# A helical minibinder on the UPF0311 protein E5671_04385

The starting design was an 81-residue minibinder that rested two of its helices against UPF0311 protein E5671_04385, from Actinomycetes. Binding was judged throughout from computed structures, and neither the structures nor the outcomes were measured.

Target sequence, possibly one domain of the protein: MPTTTAPATPPCPALTYAFEIRAELSPSLHIGHGDGEVTEFTPITGGSVDGPLLRGKVLAGGGDWSSTRGDICQLDARYLLQADDGAVIDIVNRGYYHPDPESPDQYDDGIQVTQAGHYYRTSPVFRTDAPAHRWLAETVFVGLARPDGEDTVVIRMYALR

Starting binder sequence: SLNTAEDREIAELAEELIKKGGVNDAVKALVQGVISGKYSIDSVIRVLEDMLENQEKVKKSPEAQELVEFALEILRAERAR

This is the structural model for those sequences.
């Protein structure tokens, strides 16, 4: 088997697009405002998963416990996915959402990935016992997120290989 | 190499999907076919290997190569179980 892919310099870690989550949201509920921090809960009410390596739906019942200091929002979402084969997959998706005036819209193969003017990135952790999907629980991911209207967040998941 | 009628059927599907929607759509159909039981895991692995070796749109795109290689890694690990 060929071994010629090893680089002569330290490699940049590779990111491989795996799937997209479209999470449907209800309006946020205010939890509190104190110690320089605004806390909210945003229910996740459904949605879809689509991509080359996973397809299914987002189950209702989860949500995002977020905290904002100044204009920096720290996300802490927990919810379930159900793959088309019926397997249930747990996700904890933490990350950051804040203004980033210099950032452009970015596209991957003609599909919008990021929205200009904001930094919106996540680092999810998946758990599942399903044999067909075990690779999710063995892989580091990053999520590139953008809002899509007022009631949807779109998160493209890239596996770090 | 493509060995069976199923291998050739899957390869033809992948070629059509690559022309219409690109490598992502082809990998999606093949992987979902294994998960649903529509295609044998061995046939899909052979077709993905053939794509790496022979499909120009995969060979010319590092991103497409990475996806096909990752799909192979996942399916090979699943087959070994």
């Amino acid at each position: 088997m060929p071994t010629t892919t090893a680089p002569a310099t330290p490699p940049c870690p590779a990111l491989t697009y795996a799937f997209e989550i479209r999470a449907e949201l209800s309006p946020s509920l205010h939890i509190g405002h104190g110690d320089g921090e605004v806390t909210e809960f945003t229910p996740i009410t459904g949605g879809s998963v689509d991509g080359p390596l996973l397809r299914g739906k987002v189950l209702a019942g989860g949500g995002d416990w977020s905290s904002t200091r100044g204009d920096i929002c720290q996300l802490d979402a927990r919810y379930l996915l159900q793959a088309d084969d019926g397997a249930v997959i747990d996700i904890v998706n933490r990350g950051y959402y804040h203004p980033d005036p210099e950032s452009p819209d970015q596209y991957d193969d003609g599909i919008q990935v990021t929205q200009a003017g904001h930094y919106y990135r996540t680092s999810p952790v998946f758990r599942t016992d399903a044999p067909a999907h075990r690779w999710l629980a063995e892989t580091v991911f990053v999520g590139l997120a953008r809002p899509d209207g007022e009631d949807t967040v779109v998160i493209r998941m890239y596996a770090l290989r | 190499s493509l060995n069976t009628a199923e291998d050739r059927e899957i390869a033809e599907l992948a070629e059509e999907l690559i022309k219409k929607g690109g490598v992502n759509d082809a990998v999606k159909a093949l992987v979902q076919g294994v998960i649903s039981g529509k295609y044998s895991i061995d046939s899909v692995i052979r077709v993905l290997e053939d794509m790496l070796e022979n499909q120009e749109k995969v060979k010319k795109s590092p991103e497409a190569q990475e996806l096909v290689e990752f799909a192979l890694e996942i399916l090979r690990a699943e087959r070994a179980r």

Helix 2 of the binder lay along the target's D50–R55 stretch. V27 touched P52, K28 formed a salt bridge with D50, Q32 leaned on R55, and I35 reached the target's D85 and A132.

Helix 5 laid L67, F70 and I74 on a largely nonpolar target surface around L53 and W135. Beside them, the binder's E66 and E73 engaged the target's R161. Farther along, E78 met the target's P131, and the terminal R81 lay by the target's R134 and E138.

Each trial was compared with the baseline, the best design up to that point.

## The binder's C-terminus

Trial 1, R81→Q, gave a better predicted binder. The arginine had formed a salt bridge with the target's E138, but it had also pressed its positive charge against the target's R134. Glutamine gave up the salt bridge and hydrogen-bonded to R134, while the binder's E78 shifted from the target's P131 to A132. Replacing a repulsion with a neutral polar contact was probably worth more than the lost ion pair. Q81 entered the baseline.

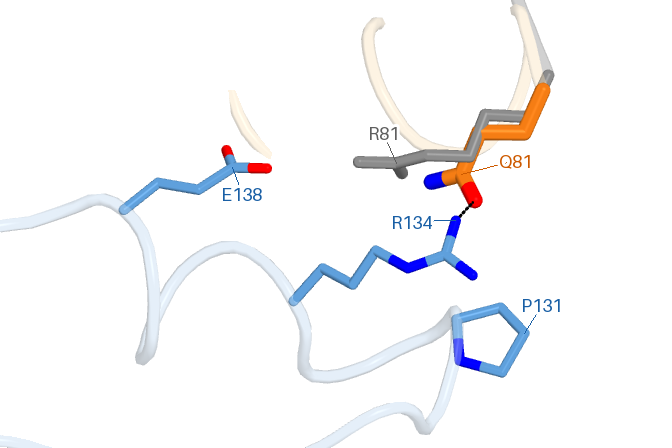
R81→Q beside the target's P131, R134 and E138, with the old side chain in gray, the new one in orange and target residues in blue. Each close-up shows one of several predicted models, with close polar atoms joined by dashes; some don't hold up in repeat predictions, and the text doesn't count them.

## The surface around the target's L53 and its charged rim

In trial 2, N24→E + K28→R + I74→Q produced a much poorer predicted binder. N24 had only grazed the target's Y17 and P52, K28 had paired with D50, and I74 had covered L53 and W135. The variant could not be placed reliably, so its new contacts were unknown. A polar amide seemed ill suited to those last two nonpolar side chains, though any of the mutations could have contributed.

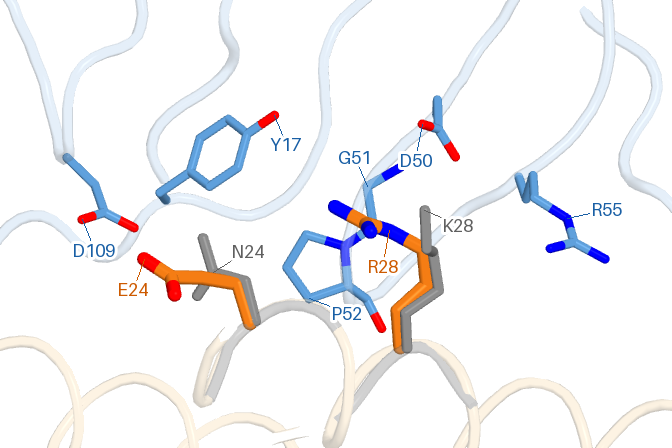
K28→R and N24→E, overlaid on the earlier pose, near the target's Y17, D50, P52 and R55.

K28→R + F70→D + I74→D, in trial 3, also made a much poorer predicted binder. F70 had spanned the target's T16, L53, W135, A159 and R161, with I74 alongside it, and no dependable pose survived the mutations. Aspartate is short, and its charge is costly to remove from water. Putting it at both positions probably stripped away nonpolar cover, although K28→R was not tested separately.

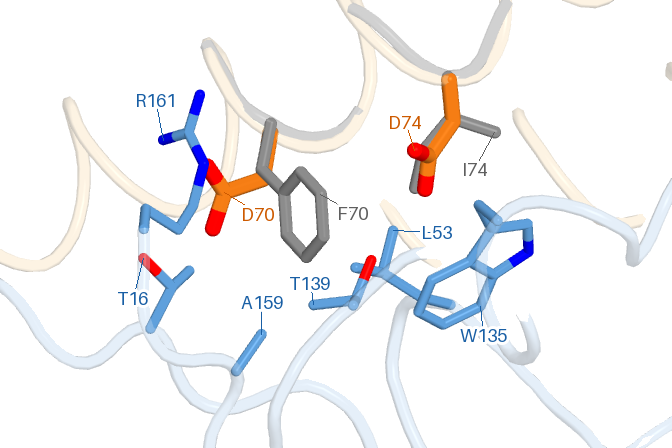
F70→D and I74→D, overlaid on the earlier pose, facing the target's L53, W135, A159 and R161.

Trial 4 combined E66→Q + I74→L + Q81→W, and the result was a much poorer predicted binder. In the baseline, E66 had formed a salt bridge with the target's R161, whereas Q66 only brushed A14, L15 and T16. Leucine kept isoleucine's contacts with the target's L53 and W135. Tryptophan lost the hydrogen bond to the target's R134 and found no lasting partner, and the binder's E78 left A132. Both ends of helix 5 thus seemed to loosen, with no single mutation clearly responsible.

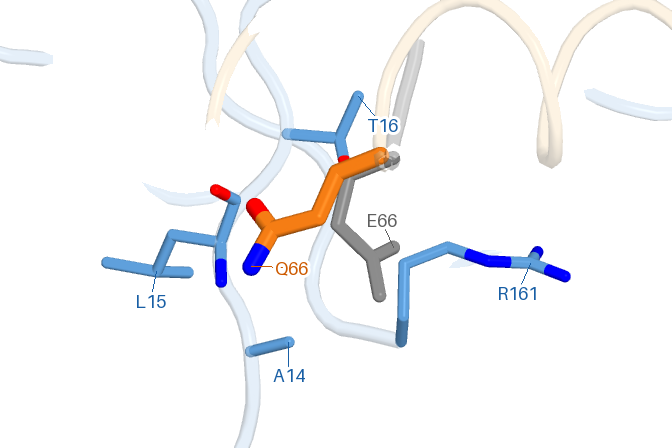
E66→Q near the target's A14, L15, T16 and R161.

A much poorer predicted binder came from trial 5, K28→R + E69→M + E73→L. E69 had hardly reached the target's R161, but E73 had formed a salt bridge with it, as K28 had with the target's D50. The variant's position was too uncertain to show new contacts. Replacing both glutamates with nonpolar residues may have left R161 short of opposing charge.

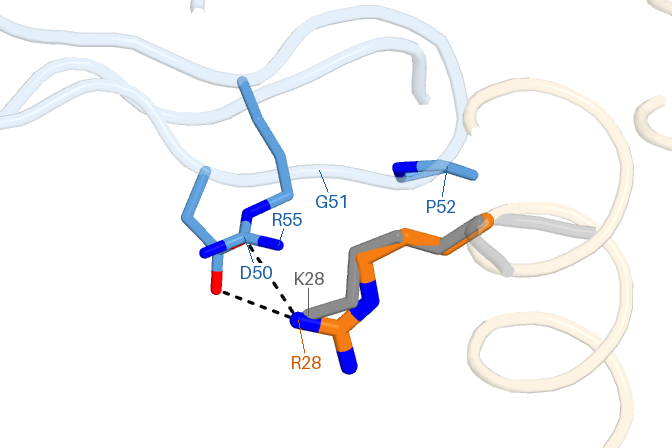
K28→R beside the target's D50, G51, P52 and R55.

## Along helix 5

With L67→V + E78→D + Q81→M, trial 6 yielded a comparable predicted binder, and the baseline stayed. The smaller valine kept the target's P52 but lost T16 and L53. D78 let go of the target's A132 and scarcely touched P131, while M81 rested against R134 without glutamine's hydrogen bond. Meanwhile the binder's N24 settled onto the target's Y17 and P52, which may have offset these losses.

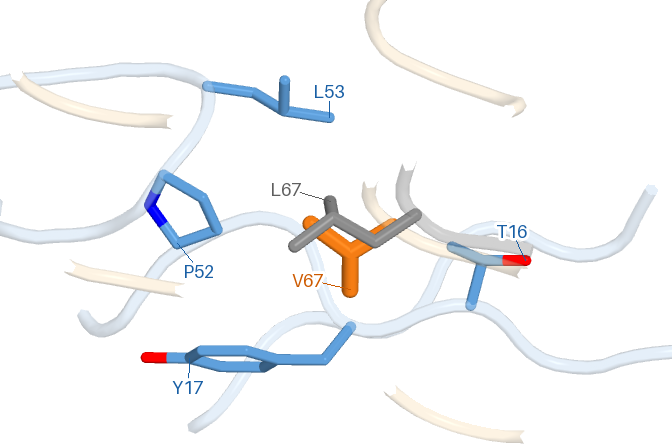
L67→V with the target's T16, Y17, P52 and L53.

Trial 7 introduced F70→Y + E78→Q + Q81→M and gave a much poorer predicted binder. Tyrosine kept phenylalanine's contacts and added a hydrogen bond to the target's T139. Q78 stayed on the target's A132, and M81 lay against P131 and R134 in place of a hydrogen bond. However, the binder's I74 lost the target's L53. The added hydroxyl may have disturbed the neighboring packing, but the contacts did not fully explain so large a decline.

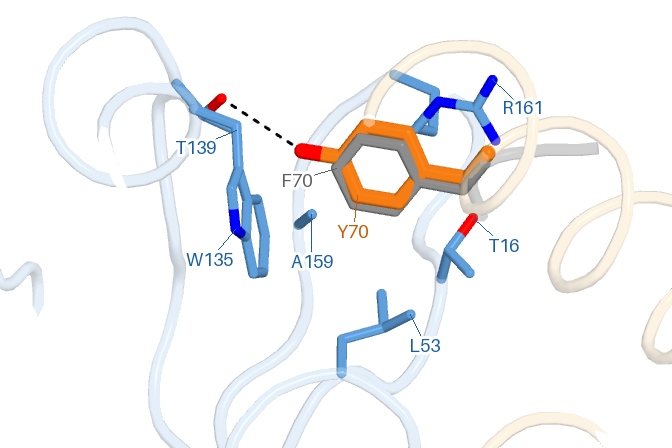
F70→Y among the target's T16, L53, W135, T139, A159 and R161.

S40→A + E66→D + E78→L made trial 8 a better predicted binder. Position 40, in a binder loop, had no lasting target contact in either form. The shorter D66 exchanged a salt bridge with the target's R161 for contact with T16, so that ion pair was evidently dispensable. L78 covered the target's P131 as well as A132, where glutamate had reached only A132. Leucine plausibly suited this small nonpolar patch, though its share of the gain was not isolated. All three mutations were carried forward, and in this baseline Q81 also hydrogen-bonded to the backbone of the target's P131.

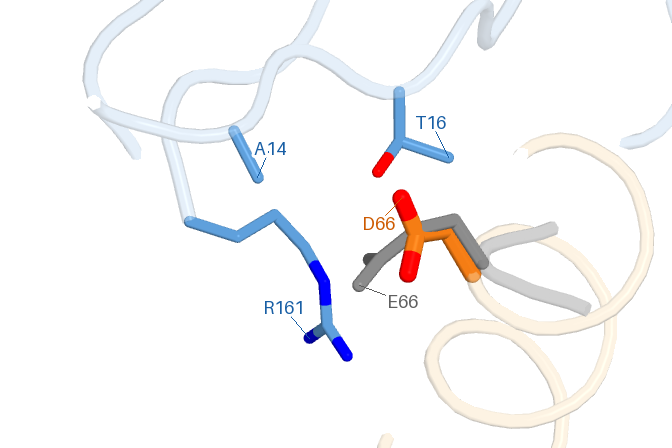
E66→D beside the target's A14, T16 and R161.

## Where helices 2 and 5 met the target's P52 and L53

Trial 9, N24→Y + Q32→N + L67→M, was a poorer predicted binder. Tyrosine made fuller contact with the target's Y17 than asparagine had, and N32 stayed against R55. Methionine kept the target's P52 and L53 but traded T16 for Y17. The contacts offered no clear cause, although a flexible methionine may have fitted less snugly than the branched leucine.

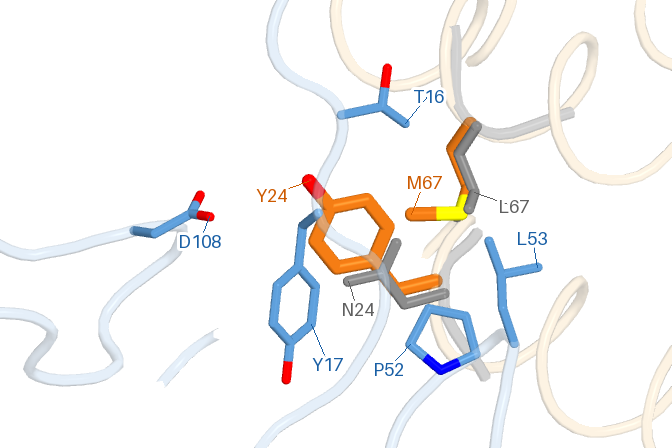
L67→M and N24→Y near the target's T16, Y17, P52 and L53.

The mutations of trial 10, V31→L + E69→K + E73→L, led to a much poorer predicted binder. V31 had lightly touched the target's P52 and L53, and the two glutamates had faced R161. No convincing pose emerged. The variant removed the E73 salt bridge and introduced a positive charge near the target's arginine, either of which could have hurt. The larger leucine at 31 may also have lacked room.

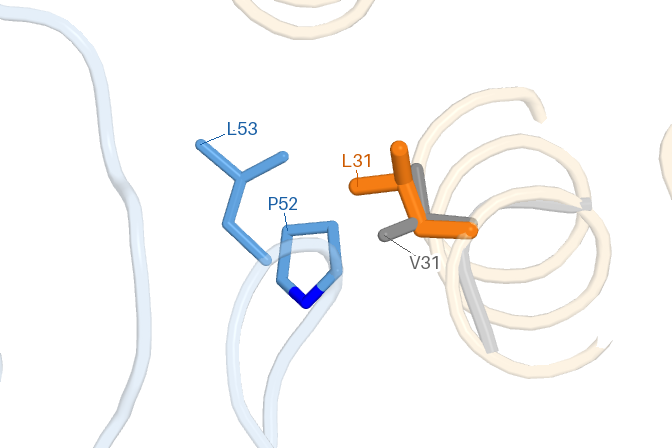
V31→L, overlaid on the earlier pose, next to the target's P52 and L53.

In trial 11, I74→Y alone made a much poorer predicted binder. Isoleucine had contacted the target's L53 and W135. Tyrosine kept W135 but left L53 for A132, hydrogen-bonding to its backbone. Farther along the binder, L78 lost the target's P131, and Q81 lost its hydrogen bond to that residue's backbone. The long, rigid ring apparently displaced the end of the helix, and one new hydrogen bond did not repay the disruption.

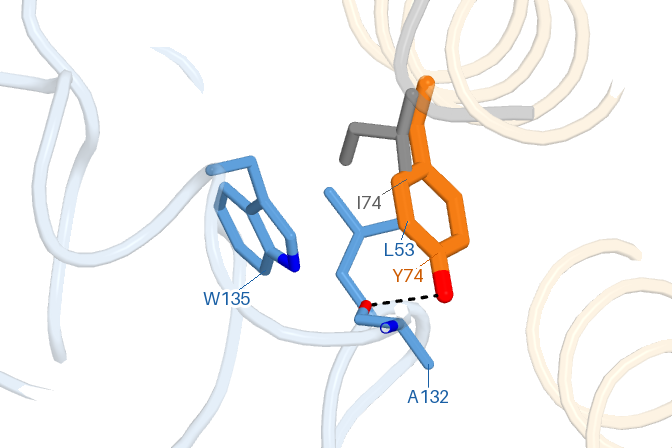
I74→Y with the target's L53, A132 and W135.

Trial 12 brought K28→R + E69→Q + E73→V together in a poorer predicted binder. Arginine retained the salt bridge with the target's D50 and added a hydrogen bond to the G51 backbone, but it also lay against the like-charged R55. Q69 remained marginal to the target's R161, and V73 barely reached it, so that salt bridge was gone. Both repulsion and lost pairing were plausible costs. The variant still had a defined pose, showing that R28 did not by itself rule one out.

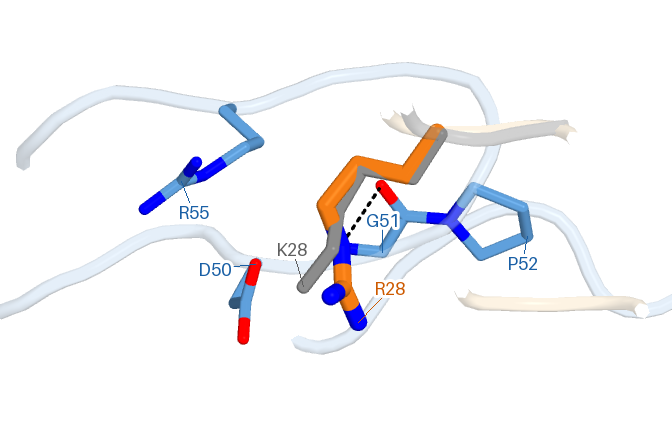
K28→R against the target's D50, G51, P52 and R55.

Q32→Y + L67→M + A71→N turned trial 13 into a much poorer predicted binder. Q32 had rested on the target's R55, L67 on T16, P52 and L53, and A71 had just reached L53. The variant had no trustworthy placement. Since M67 had allowed a pose in trial 9, suspicion fell more on the bulky ring at 32 or the larger, polar residue at 71.

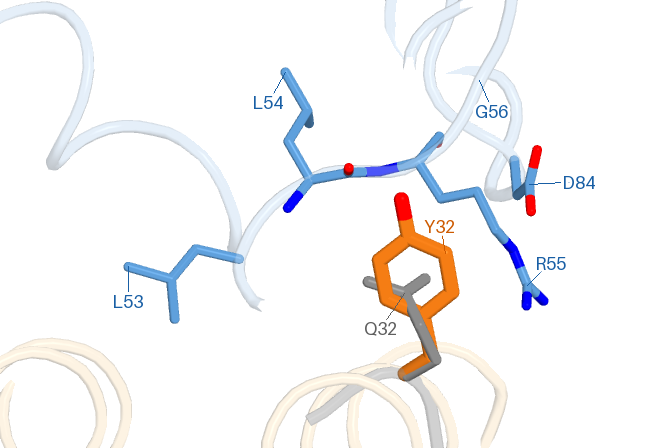
Q32→Y, overlaid on the earlier pose, near the target's L53, L54, R55 and D84.

## Across the contact face

Trial 14 carried V27→I + F70→H + Q81→N and was a much poorer predicted binder. V27 had touched the target's P52, F70 had covered the L53 and W135 surface, and Q81 had hydrogen-bonded to P131 and R134. Their replacements could not be located with confidence. Each mutation looked modest, yet isoleucine adds bulk, histidine is smaller and more polar than phenylalanine, and asparagine has less reach than glutamine.

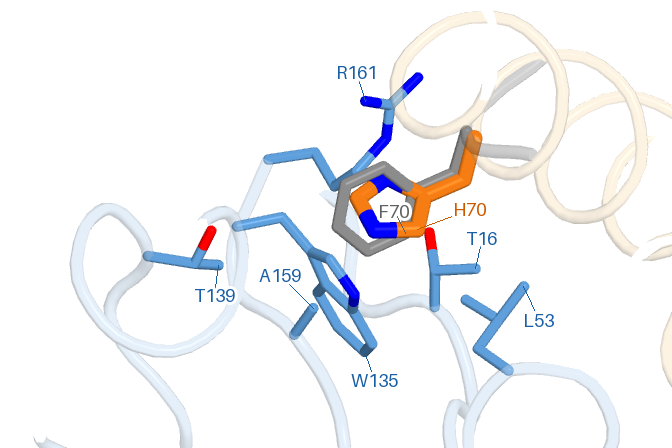
F70→H, overlaid on the earlier pose, facing the target's T16, L53, W135 and R161.

For trial 15, V27→Y + E69→F + L78→F, the outcome was again a much poorer predicted binder. Aromatic rings replaced a valine on the target's P52, a glutamate at the fringe of R161, and a leucine on P131 and A132. The modelled complex was too uncertain to assign contacts. Crowding was a reasonable guess at 27 and 78, where smaller side chains had already reached the target.

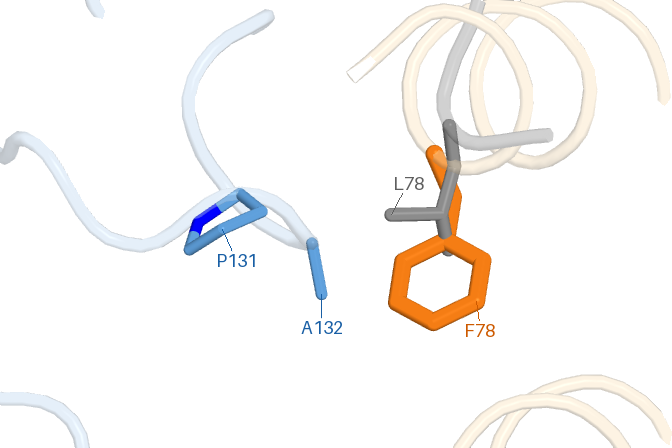
L78→F, overlaid on the earlier pose, beside the target's P131 and A132.

Trial 16, A5→P + K20→E + K28→Q, produced a better predicted binder. Positions 5 and 20, in helix 1, had no persistent target contact before or after. Q28 replaced lysine's salt bridge with a hydrogen bond to the target's D50, added another to the G51 backbone, and stayed against G51 and P52. The binder's N24 also gained contact with P52. A neutral amide probably suited a site flanked by the target's acidic D50 and basic R55, although the helix 1 mutations could have helped through shape or overall charge. All three joined the baseline.

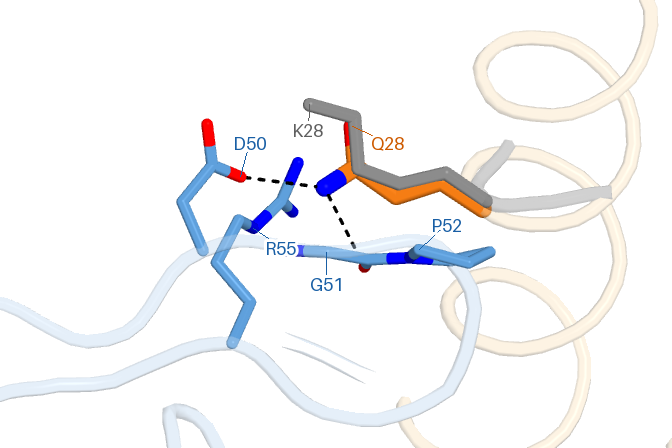
K28→Q beside the target's D50, G51, P52 and R55.

Q28→R + F70→R + Q81→R gave a much poorer predicted binder in trial 17. The mutations removed both hydrogen-bonding glutamines and the central phenylalanine, and no reliable pose remained. Those positions had lain near the target's R55, R161 and R134, in the order mutated, so charge repulsion probably compounded the loss of nonpolar packing.

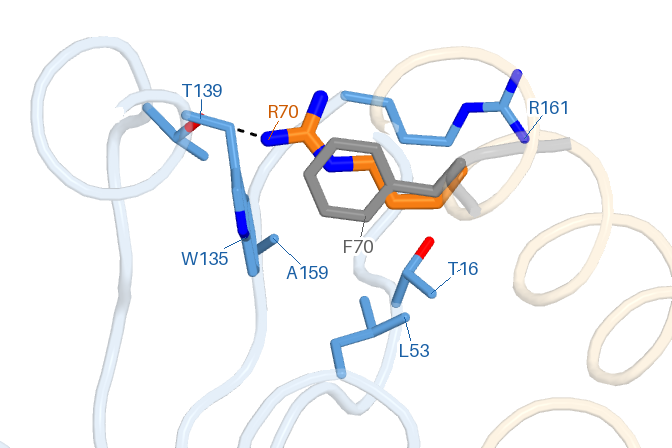
F70→R with the target's L53, W135, A159 and R161.

In trial 18, I35→L + E73→R + I74→F resulted in a much poorer predicted binder. I35 had contacted the target's D85 and A132, E73 had paired with R161, and I74 had lain on L53 and W135. The new arrangement was unresolved. Charge reversal opposite R161 was one likely cost, and the ring at 74 may have been awkward in the way tyrosine had been.

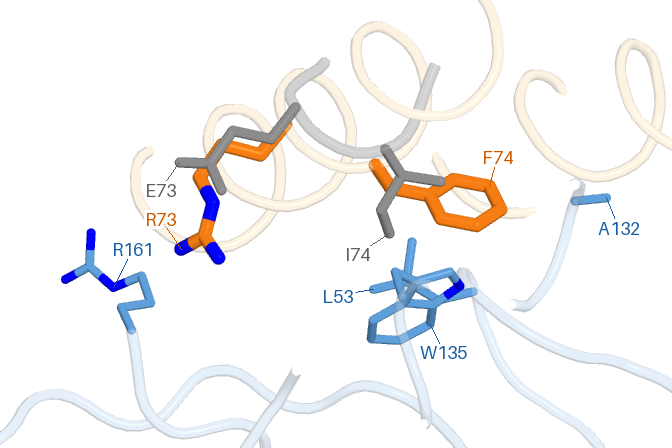
I74→F and E73→R near the target's L53, A132, W135 and R161.

## The complete interface

The best design overall came from trial 16. It carried A5→P + K20→E + K28→Q + S40→A + E66→D + E78→L + R81→Q and was a much better predicted binder than the start, with a confidently modelled interface.

Final binder sequence: SLNTPEDREIAELAEELIKEGGVNDAVQALVQGVISGKYAIDSVIRVLEDMLENQEKVKKSPEAQDLVEFALEILRALRAQ

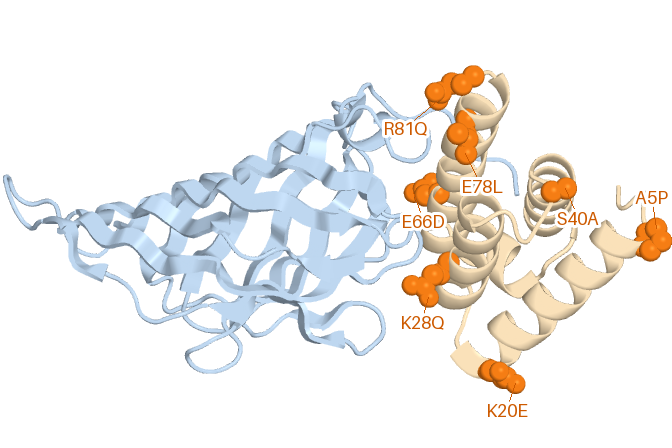
The whole final complex, with the target in pale blue, the binder in pale orange and side chains that differ from the start as orange spheres.

## What the target wanted from a binder

The predictions favored a closely fitted nonpolar center on the target's P52, L53 and W135. The binder supplied phenylalanine at 70, isoleucine at 74, leucine at 67 and valine at 27, with I35 and L78 extending the cover toward the target's A132. Position 67 had some latitude, since a valine variant held level. The clearest preference was against tyrosine at 74, the one substitution there tested alone.

At the rim, the predictions favored glutamine at binder position 81, beside the target's P131 and R134, and at 28, beside D50 and G51. They also favored keeping E73 opposite the target's R161, since every variant lacking it fared worse, though always with other mutations present. Aspartate at 66 served without a salt bridge.

The features to avoid were positive charges facing the target's arginines, polar or charged groups on its nonpolar center, and large rings where compact side chains already fitted. Most of this evidence came from combined mutations, but it suggested that an extra hydrogen bond was of little value if the surrounding packing suffered.